# Nanobody design against an MmcQ-like protein

Target, an MmcQ-like protein: MTRDEVIAWCLAQPGAVETYPFGEHVLVVKVTGKAFAYIGFAENSIALRCGVTAEEAAAVRARHPDAMRPMGYQSRHGWNTITLDSSIPDAELQELLAASYDHARS

Starting nanobody, numbered sequentially along its chain: QVQLVESGGGLVQAGGSLRLSCAASGRTFGIDLPAWFRRAPGKEREFVAAISSKLGITYYTDSVKGRFTISRDHAKNTVSLQMNSLRPEDTAVYYCAALSNDKSLFKLFWSWGQGTRVTVSA

Predicted complex (target, then binder):
Amino acid sequence: MTRDEVIAWCLAQPGAVETYPFGEHVLVVKVTGKAFAYIGFAENSIALRCGVTAEEAAAVRARHPDAMRPMGYQSRHGWNTITLDSSIPDAELQELLAASYDHARS
Amino acid sequence: QVQLVESGGGLVQAGGSLRLSCAASGRTFGIDLPAWFRRAPGKEREFVAAISSKLGITYYTDSVKGRFTISRDHAKNTVSLQMNSLRPEDTAVYYCAALSNDKSLFKLFWSWGQGTRVTVSA
Repeated sequence: MTRDEVIAWCLAQPGAVETYPFGEHVLVVKVTGKAFAYIGFAENSIALRCGVTAEEAAAVRARHPDAMRPMGYQSRHGWNTITLDSSIPDAELQELLAASYDHARS
Repeated sequence: QVQLVESGGGLVQAGGSLRLSCAASGRTFGIDLPAWFRRAPGKEREFVAAISSKLGITYYTDSVKGRFTISRDHAKNTVSLQMNSLRPEDTAVYYCAALSNDKSLFKLFWSWGQGTRVTVSA
């Protein structure tokens, strides 16, 4: 999936709202006031919540160690940064997007 | 710099159809994310549909799935929204939009049209 496809997918989810809390350099898509996707402009990467703990996030990263890394301090709460280099199958990336969305809306 | 101009709005009875069109001038639909948003009376603007620039994959908000179809025409540099089985709750000003990536400024930004009014009577 391309960055544009990720943005369109996210905006299509019920209750999704585009926000720019850090200026125009990153898009943060929220539902119920909670973020579920960070979409970076300067780099071809996104950040998603891949669980609620560092251990859950690490288990997801282990599937794609070259494309996924911890999202800094937020990795303690399940967040990973994902490079959009086409190494992750589209179906798997959509599952990760859906899981992050479901977590934010619950 | 891009300018977006909507057309095709109007008054229609419930169950009817309308086709909205959006013409772009300048460099847009080849690398931008074309989209439609709407603003109903007394409500905030909401996403309706988008079409991806590369693969042409379409995305819809749930309330319009199966009734609305977004499409693009690369030769005419236009994006359209076919709206079928219209309901009174589809009454809104519809905005054409495109999300652009300005790499030289390292920013994302939306370009917006002026809007076209759609009224669906009971």

All structures and effects on binding described here are computed predictions, not measurements.

## L to G at position 105

Replacing L with G at position 105, in CDR3, is expected to hurt. Neither this variant nor the starting nanobody can be placed reliably on the target, so contacts cannot explain the result. The starting sequence remains the working design.

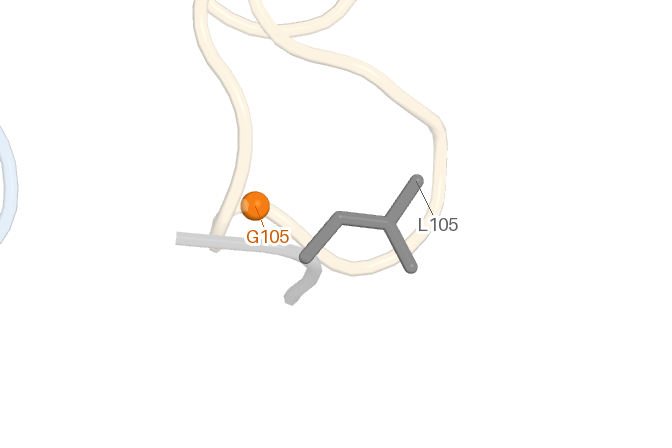
L to G at position 105, with the old binder overlaid on the new pose, the old side chain gray and the new orange; target residues, elsewhere blue, are too distant to draw. Here and below, any dashes link polar atoms that lie close in one sampled model; the description keeps to bonds found in a majority of the models.

## L to N at position 55

For L to N at position 55, in CDR2, the predicted effect is positive. The nanobody now takes a defined pose in which N55 hydrogen-bonds to target E5. An amide can donate a hydrogen bond to a carboxylate, which may be its advantage over leucine. N55 joins the working design.

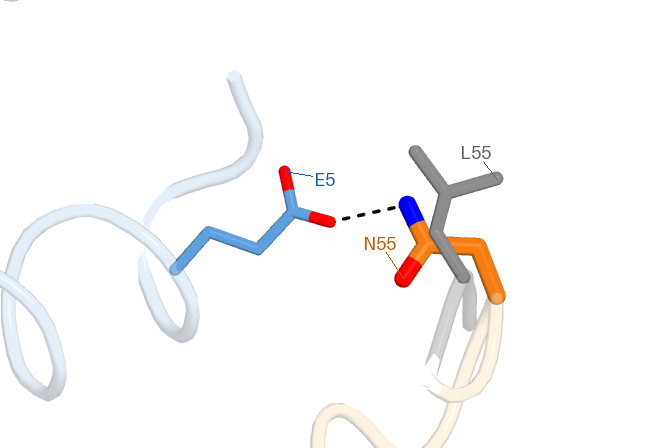
L to N at position 55, with target E5.

## F to L at position 109

F to L at position 109, in CDR3, is predicted to be neutral. Neither side chain holds a lasting contact with the target. Elsewhere, binder N101 gains a hydrogen bond to target R3 and binder L108 meets target L27, with no net benefit. F109 stays.

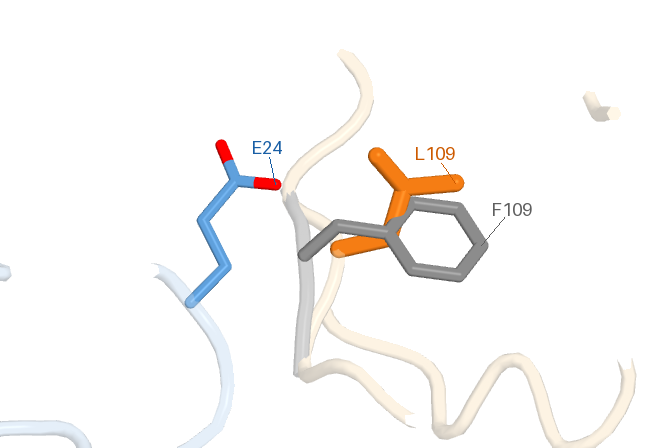
F to L at position 109, with target E24.

## Y to R at position 59

Y to R at position 59, in CDR2, has a negative predicted effect. Y59 lies against E5, A8 and W9 on a target helix, whereas the variant has no reliable pose. A flat ring probably covers this partly nonpolar surface better than a flexible, charged chain. Y59 is retained.

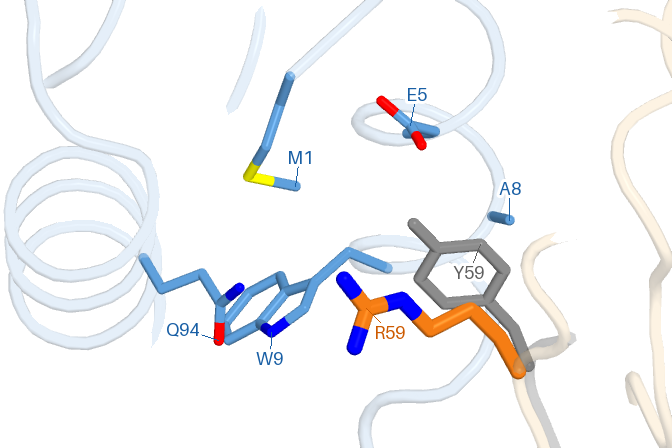
Y to R at position 59, with target residues including E5, A8 and W9.

## S to N at position 52 and L to D at position 105

Together, S to N at position 52 (CDR2) and L to D at position 105 are expected to hurt badly. Binder S52 rests against target E5 and binder L105 grazes target H25; with the replacements, the pose becomes uncertain. Their effects cannot be separated, and neither is kept.

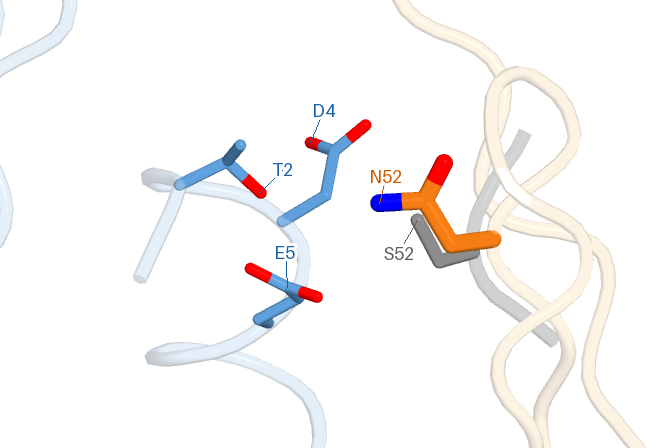
S to N at position 52, with target T2, D4 and E5.

## N to F at position 101

The predicted effect of N to F at position 101, in CDR3, is strongly negative. N101 sits against target F41, and the variant loses its defined pose. Although two aromatic rings can pair well, there may be no room for another here. The working design keeps N101.

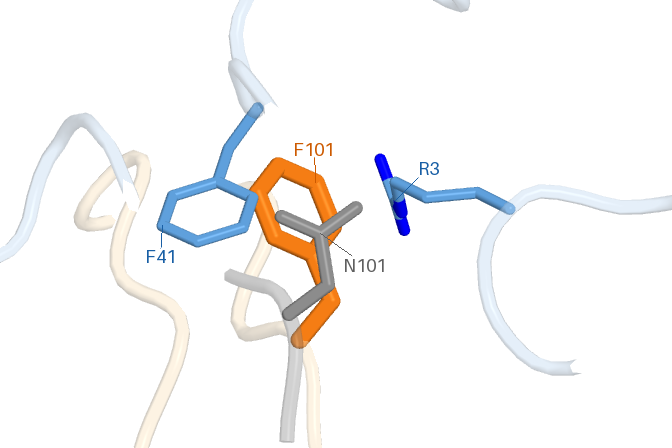
N to F at position 101, with target R3 and F41.

## L to R at position 33

L to R at position 33, in CDR1, is expected to hurt greatly. L33 contacts target D4 and I7, but no dependable pose emerges with arginine. Despite the nearby acid, burying a long, charged side chain beside target I7 is probably costly. L33 stays.

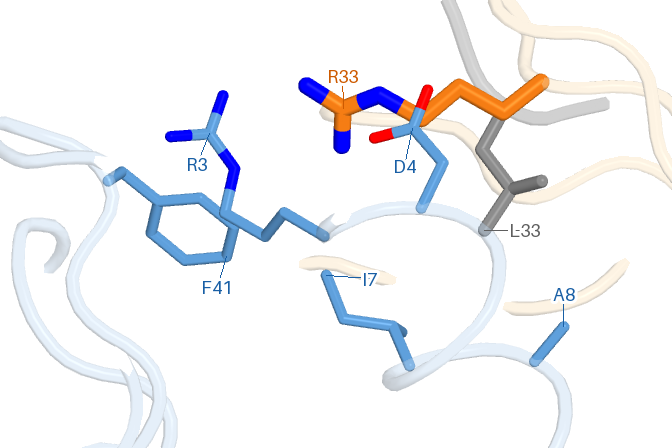
L to R at position 33, with target residues including D4, I7 and A8.

## D to R at position 32 and K to I at position 107

Combining D to R at position 32 (CDR1) with K to I at position 107 (CDR3) has a strongly positive predicted effect. Where D32 has no stable partner, R32 forms a salt bridge with target D4, despite the like charge of target R3 nearby. Position 107 trades a salt bridge with target E24 for nonpolar contact with target A42, and binder L33 gains target A8. Either replacement, or both, could drive the gain. Both are carried forward.

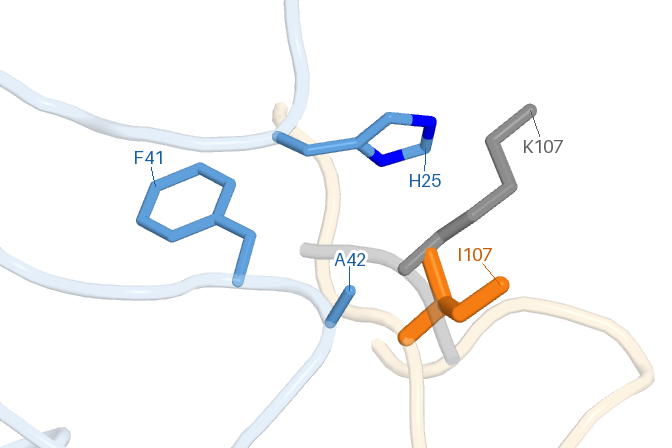
K to I at position 107, with the old binder overlaid on the new pose and target H25, F41 and A42.

## S to I at position 52

S to I at position 52 is expected to help. In the current pose S52 has no persistent contact, while I52 reaches target D4 and E5, and binder L33 gains contact with target I7. The larger side chain plausibly fills a gap against the carbon portions of the two acids. I52 enters the working design.

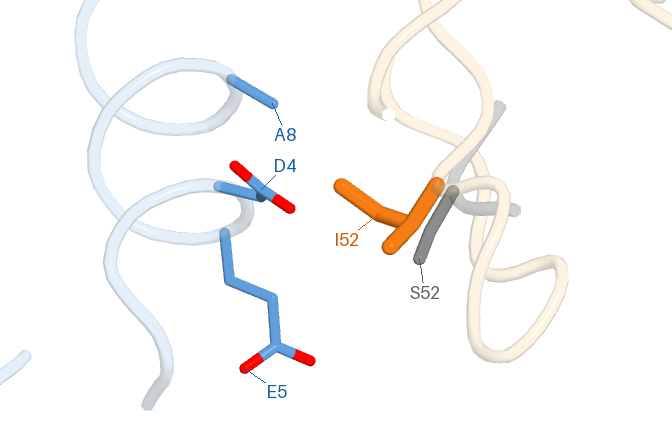
S to I at position 52, with target D4, E5 and A8.

## I to Y at position 57 and L to R at position 108

For I to Y at position 57 (CDR2) with L to R at position 108 (CDR3), the predicted effect is negative. Position 57 only brushes target E5 either way. L108 lies against target R3 and F41 and shares a backbone hydrogen bond with the latter, whereas R108 contacts target E24 instead.

Binder L99 loses target F41 and binder I107 loses target A42, though binder L33 and F109 gain contacts. Disruption around position 108 is the likelier cause, but is not isolated. Both replacements are dropped.

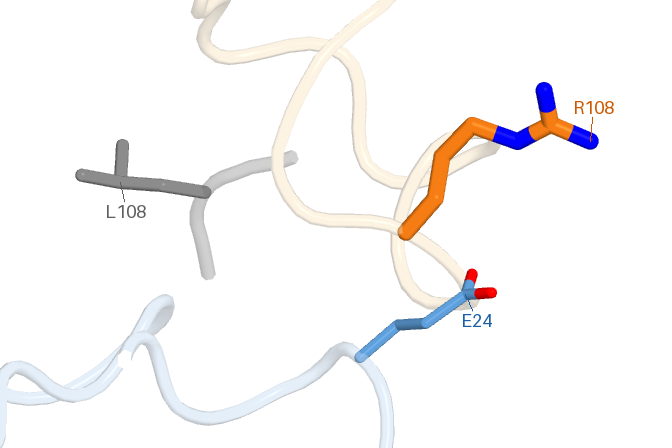
L to R at position 108, with the old binder overlaid on the new pose and target E24.

## F to W at position 106

F to W at position 106, in CDR3, is expected to make little difference. Both rings only skim target F41 and A42, so the larger one seems to add nothing useful. The working design is unchanged.

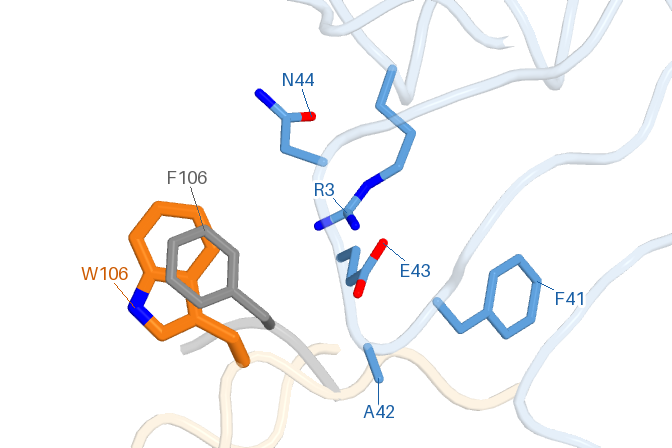
F to W at position 106, with target residues including F41 and A42.

## S to V at position 104, L to R at position 105 and F to G at position 106

In CDR3, S to V at position 104, L to R at position 105 and F to G at position 106 are together expected to help. Positions 104 and 105 have no stable target contact before or after, G106 only grazes target F41, and binder L33 loses target I7. The contacts do not explain the gain, though glycine might let the loop settle more comfortably. All three are carried forward.

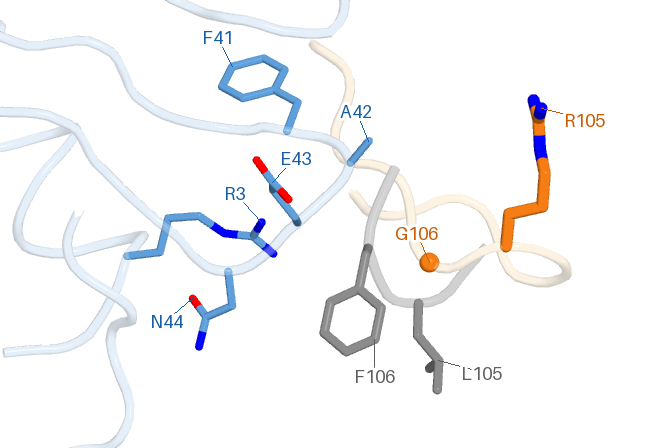
F to G at position 106 and L to R at position 105, with target residues including F41 and A42.

## W to Y at position 110

W to Y at position 110, in CDR3, has a negative predicted effect. W110 hydrogen-bonds to target Y20 and leans on target F41. Y110 makes a backbone hydrogen bond to target Y20 but meets target L11 instead of F41. Despite gains along the helix, binder L99 and I107 also lose contacts with the target's loops, suggesting that the larger ring supports this cluster. W110 stays.

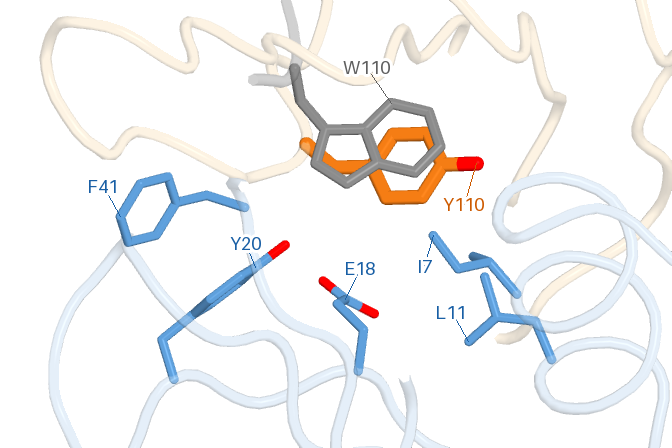
W to Y at position 110, with target residues including L11, Y20 and F41.

## L to I at position 33, I to T at position 52 and N to E at position 55

L to I at position 33, I to T at position 52 and N to E at position 55 are jointly expected to hurt badly. Position 33 shifts from target A8 to D4 and I7, while T52 keeps the partners of I52. E55 hydrogen-bonds to target T2 instead of E5 and brings negative charge close to target D4 and E5. Repulsion may contribute, as may lost CDR3 contacts with target R3, F41 and A42. None of the three is kept.

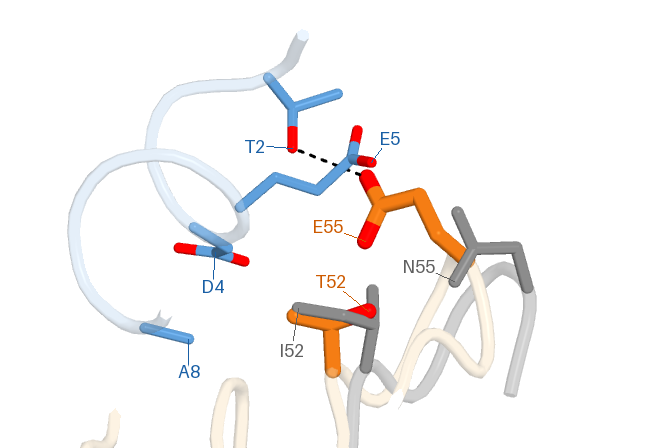
I to T at position 52 and N to E at position 55, with target T2, D4, E5 and A8.

## R to N at position 32, L to Y at position 99 and I to V at position 107

The predicted effect of R to N at position 32, L to Y at position 99 (CDR3) and I to V at position 107 is strongly negative. N32 touches target D4 without the salt bridge. Y99 leaves target F41 for R3, D4 and I7, and V107 leaves target H25, F41 and A42 for E24. Binder L108 also loses its backbone hydrogen bond. Any of these losses could matter, and the working design stands.

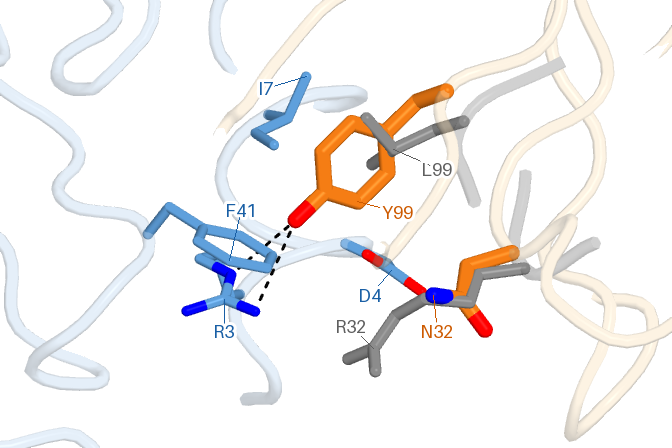
L to Y at position 99 and R to N at position 32, with target R3, D4, I7 and F41.

## I to F at position 107

I to F at position 107 is predicted to be roughly neutral. F107 keeps contact with target H25 and A42, though not F41, so the site appears to tolerate a larger nonpolar group. I107 is retained.

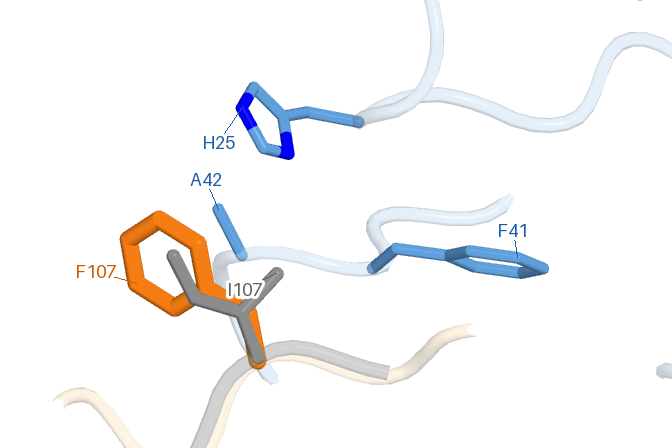
I to F at position 107, with target H25, F41 and A42.

## L to Y at position 99 and I to V at position 107

L to Y at position 99 with I to V at position 107 is expected to hurt greatly. Y99 contacts target I7 instead of F41, and V107 retains only a light touch on target H25. Binder L108 loses its backbone hydrogen bond to target F41, and binder W110 also parts from that residue. The pair is thus damaging even with binder R32 present, probably by loosening CDR3. Neither is adopted.

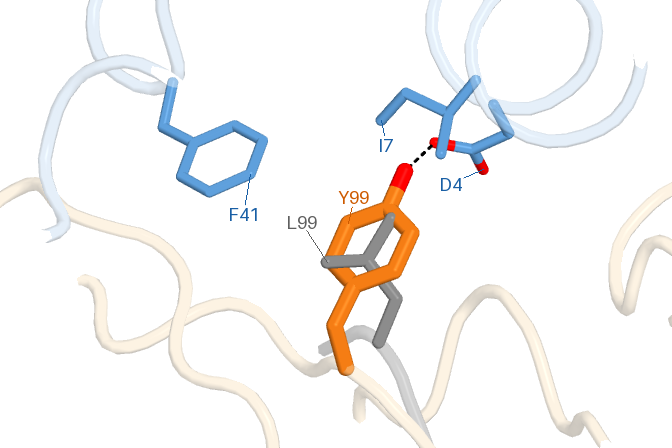
L to Y at position 99, with target D4, I7 and F41.

## L to Q at position 33 and I to Y at position 52

Pairing L to Q at position 33 with I to Y at position 52 has a strongly negative predicted effect. Binder L33 contacts target A8 and binder I52 contacts target D4 and E5, but the variant cannot be placed reliably. Added polarity at 33, added bulk at 52, or both may spoil the fit against the helix. Both are discarded.

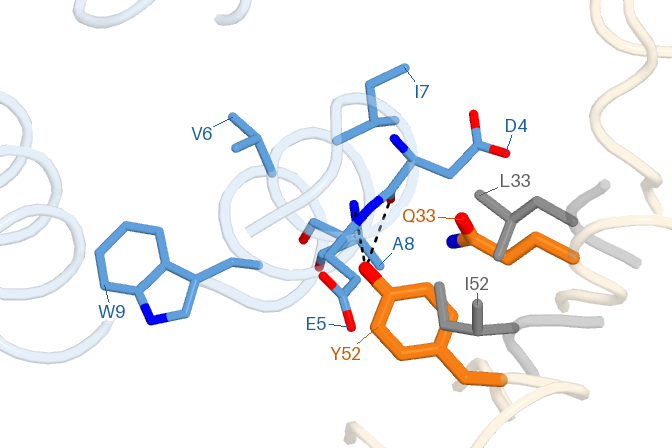
I to Y at position 52 and L to Q at position 33, with target D4 through W9.

## The final design

The best design carries R32, I52, N55, V104, R105, G106 and I107. It has a confidently modelled interface and is predicted to bind far better than the starting nanobody.

Final sequence: QVQLVESGGGLVQAGGSLRLSCAASGRTFGIRLPAWFRRAPGKEREFVAAIISKNGITYYTDSVKGRFTISRDHAKNTVSLQMNSLRPEDTAVYYCAALSNDKVRGILFWSWGQGTRVTVSA

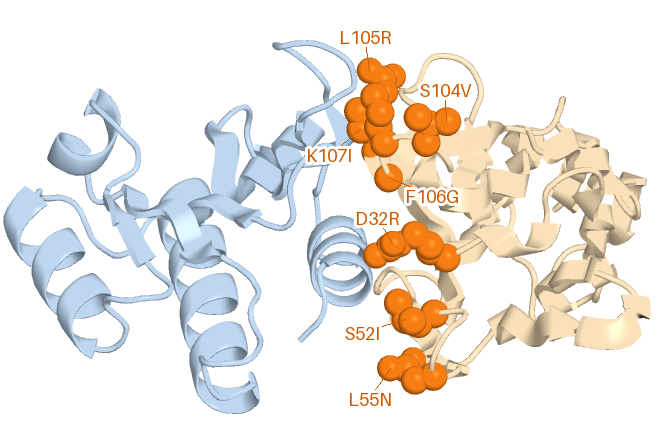
The final complex, with the target pale blue, the binder pale orange and side chains that differ from the start as orange spheres.

## What this target wants from a binder

Along the target's N-terminal helix, the predictions favor positive charge at binder position 32 for target D4, a neutral hydrogen-bond donor at 55 for target E5, and aliphatic side chains at 33 and 52. Aromatic binder Y59 covers target A8 and W9. In the binder's framework, F47 meets target L11 and A12 and R45 pairs with target E18, though no variant tests either.

Around target F41, they favor a nonpolar CDR3 cluster: L99, I or F at 107, L108 with its backbone hydrogen bond, and W110, which also bonds to target Y20.

They disfavor arginine at binder positions 33 and 59, phenylalanine at 101 and tyrosine at 110. Combined replacements also cast doubt on an acid at 55, arginine at 108, and Y99 paired with V107. Variants that gain helix contacts while loosening the cluster around target F41 consistently fare worse in the predictions.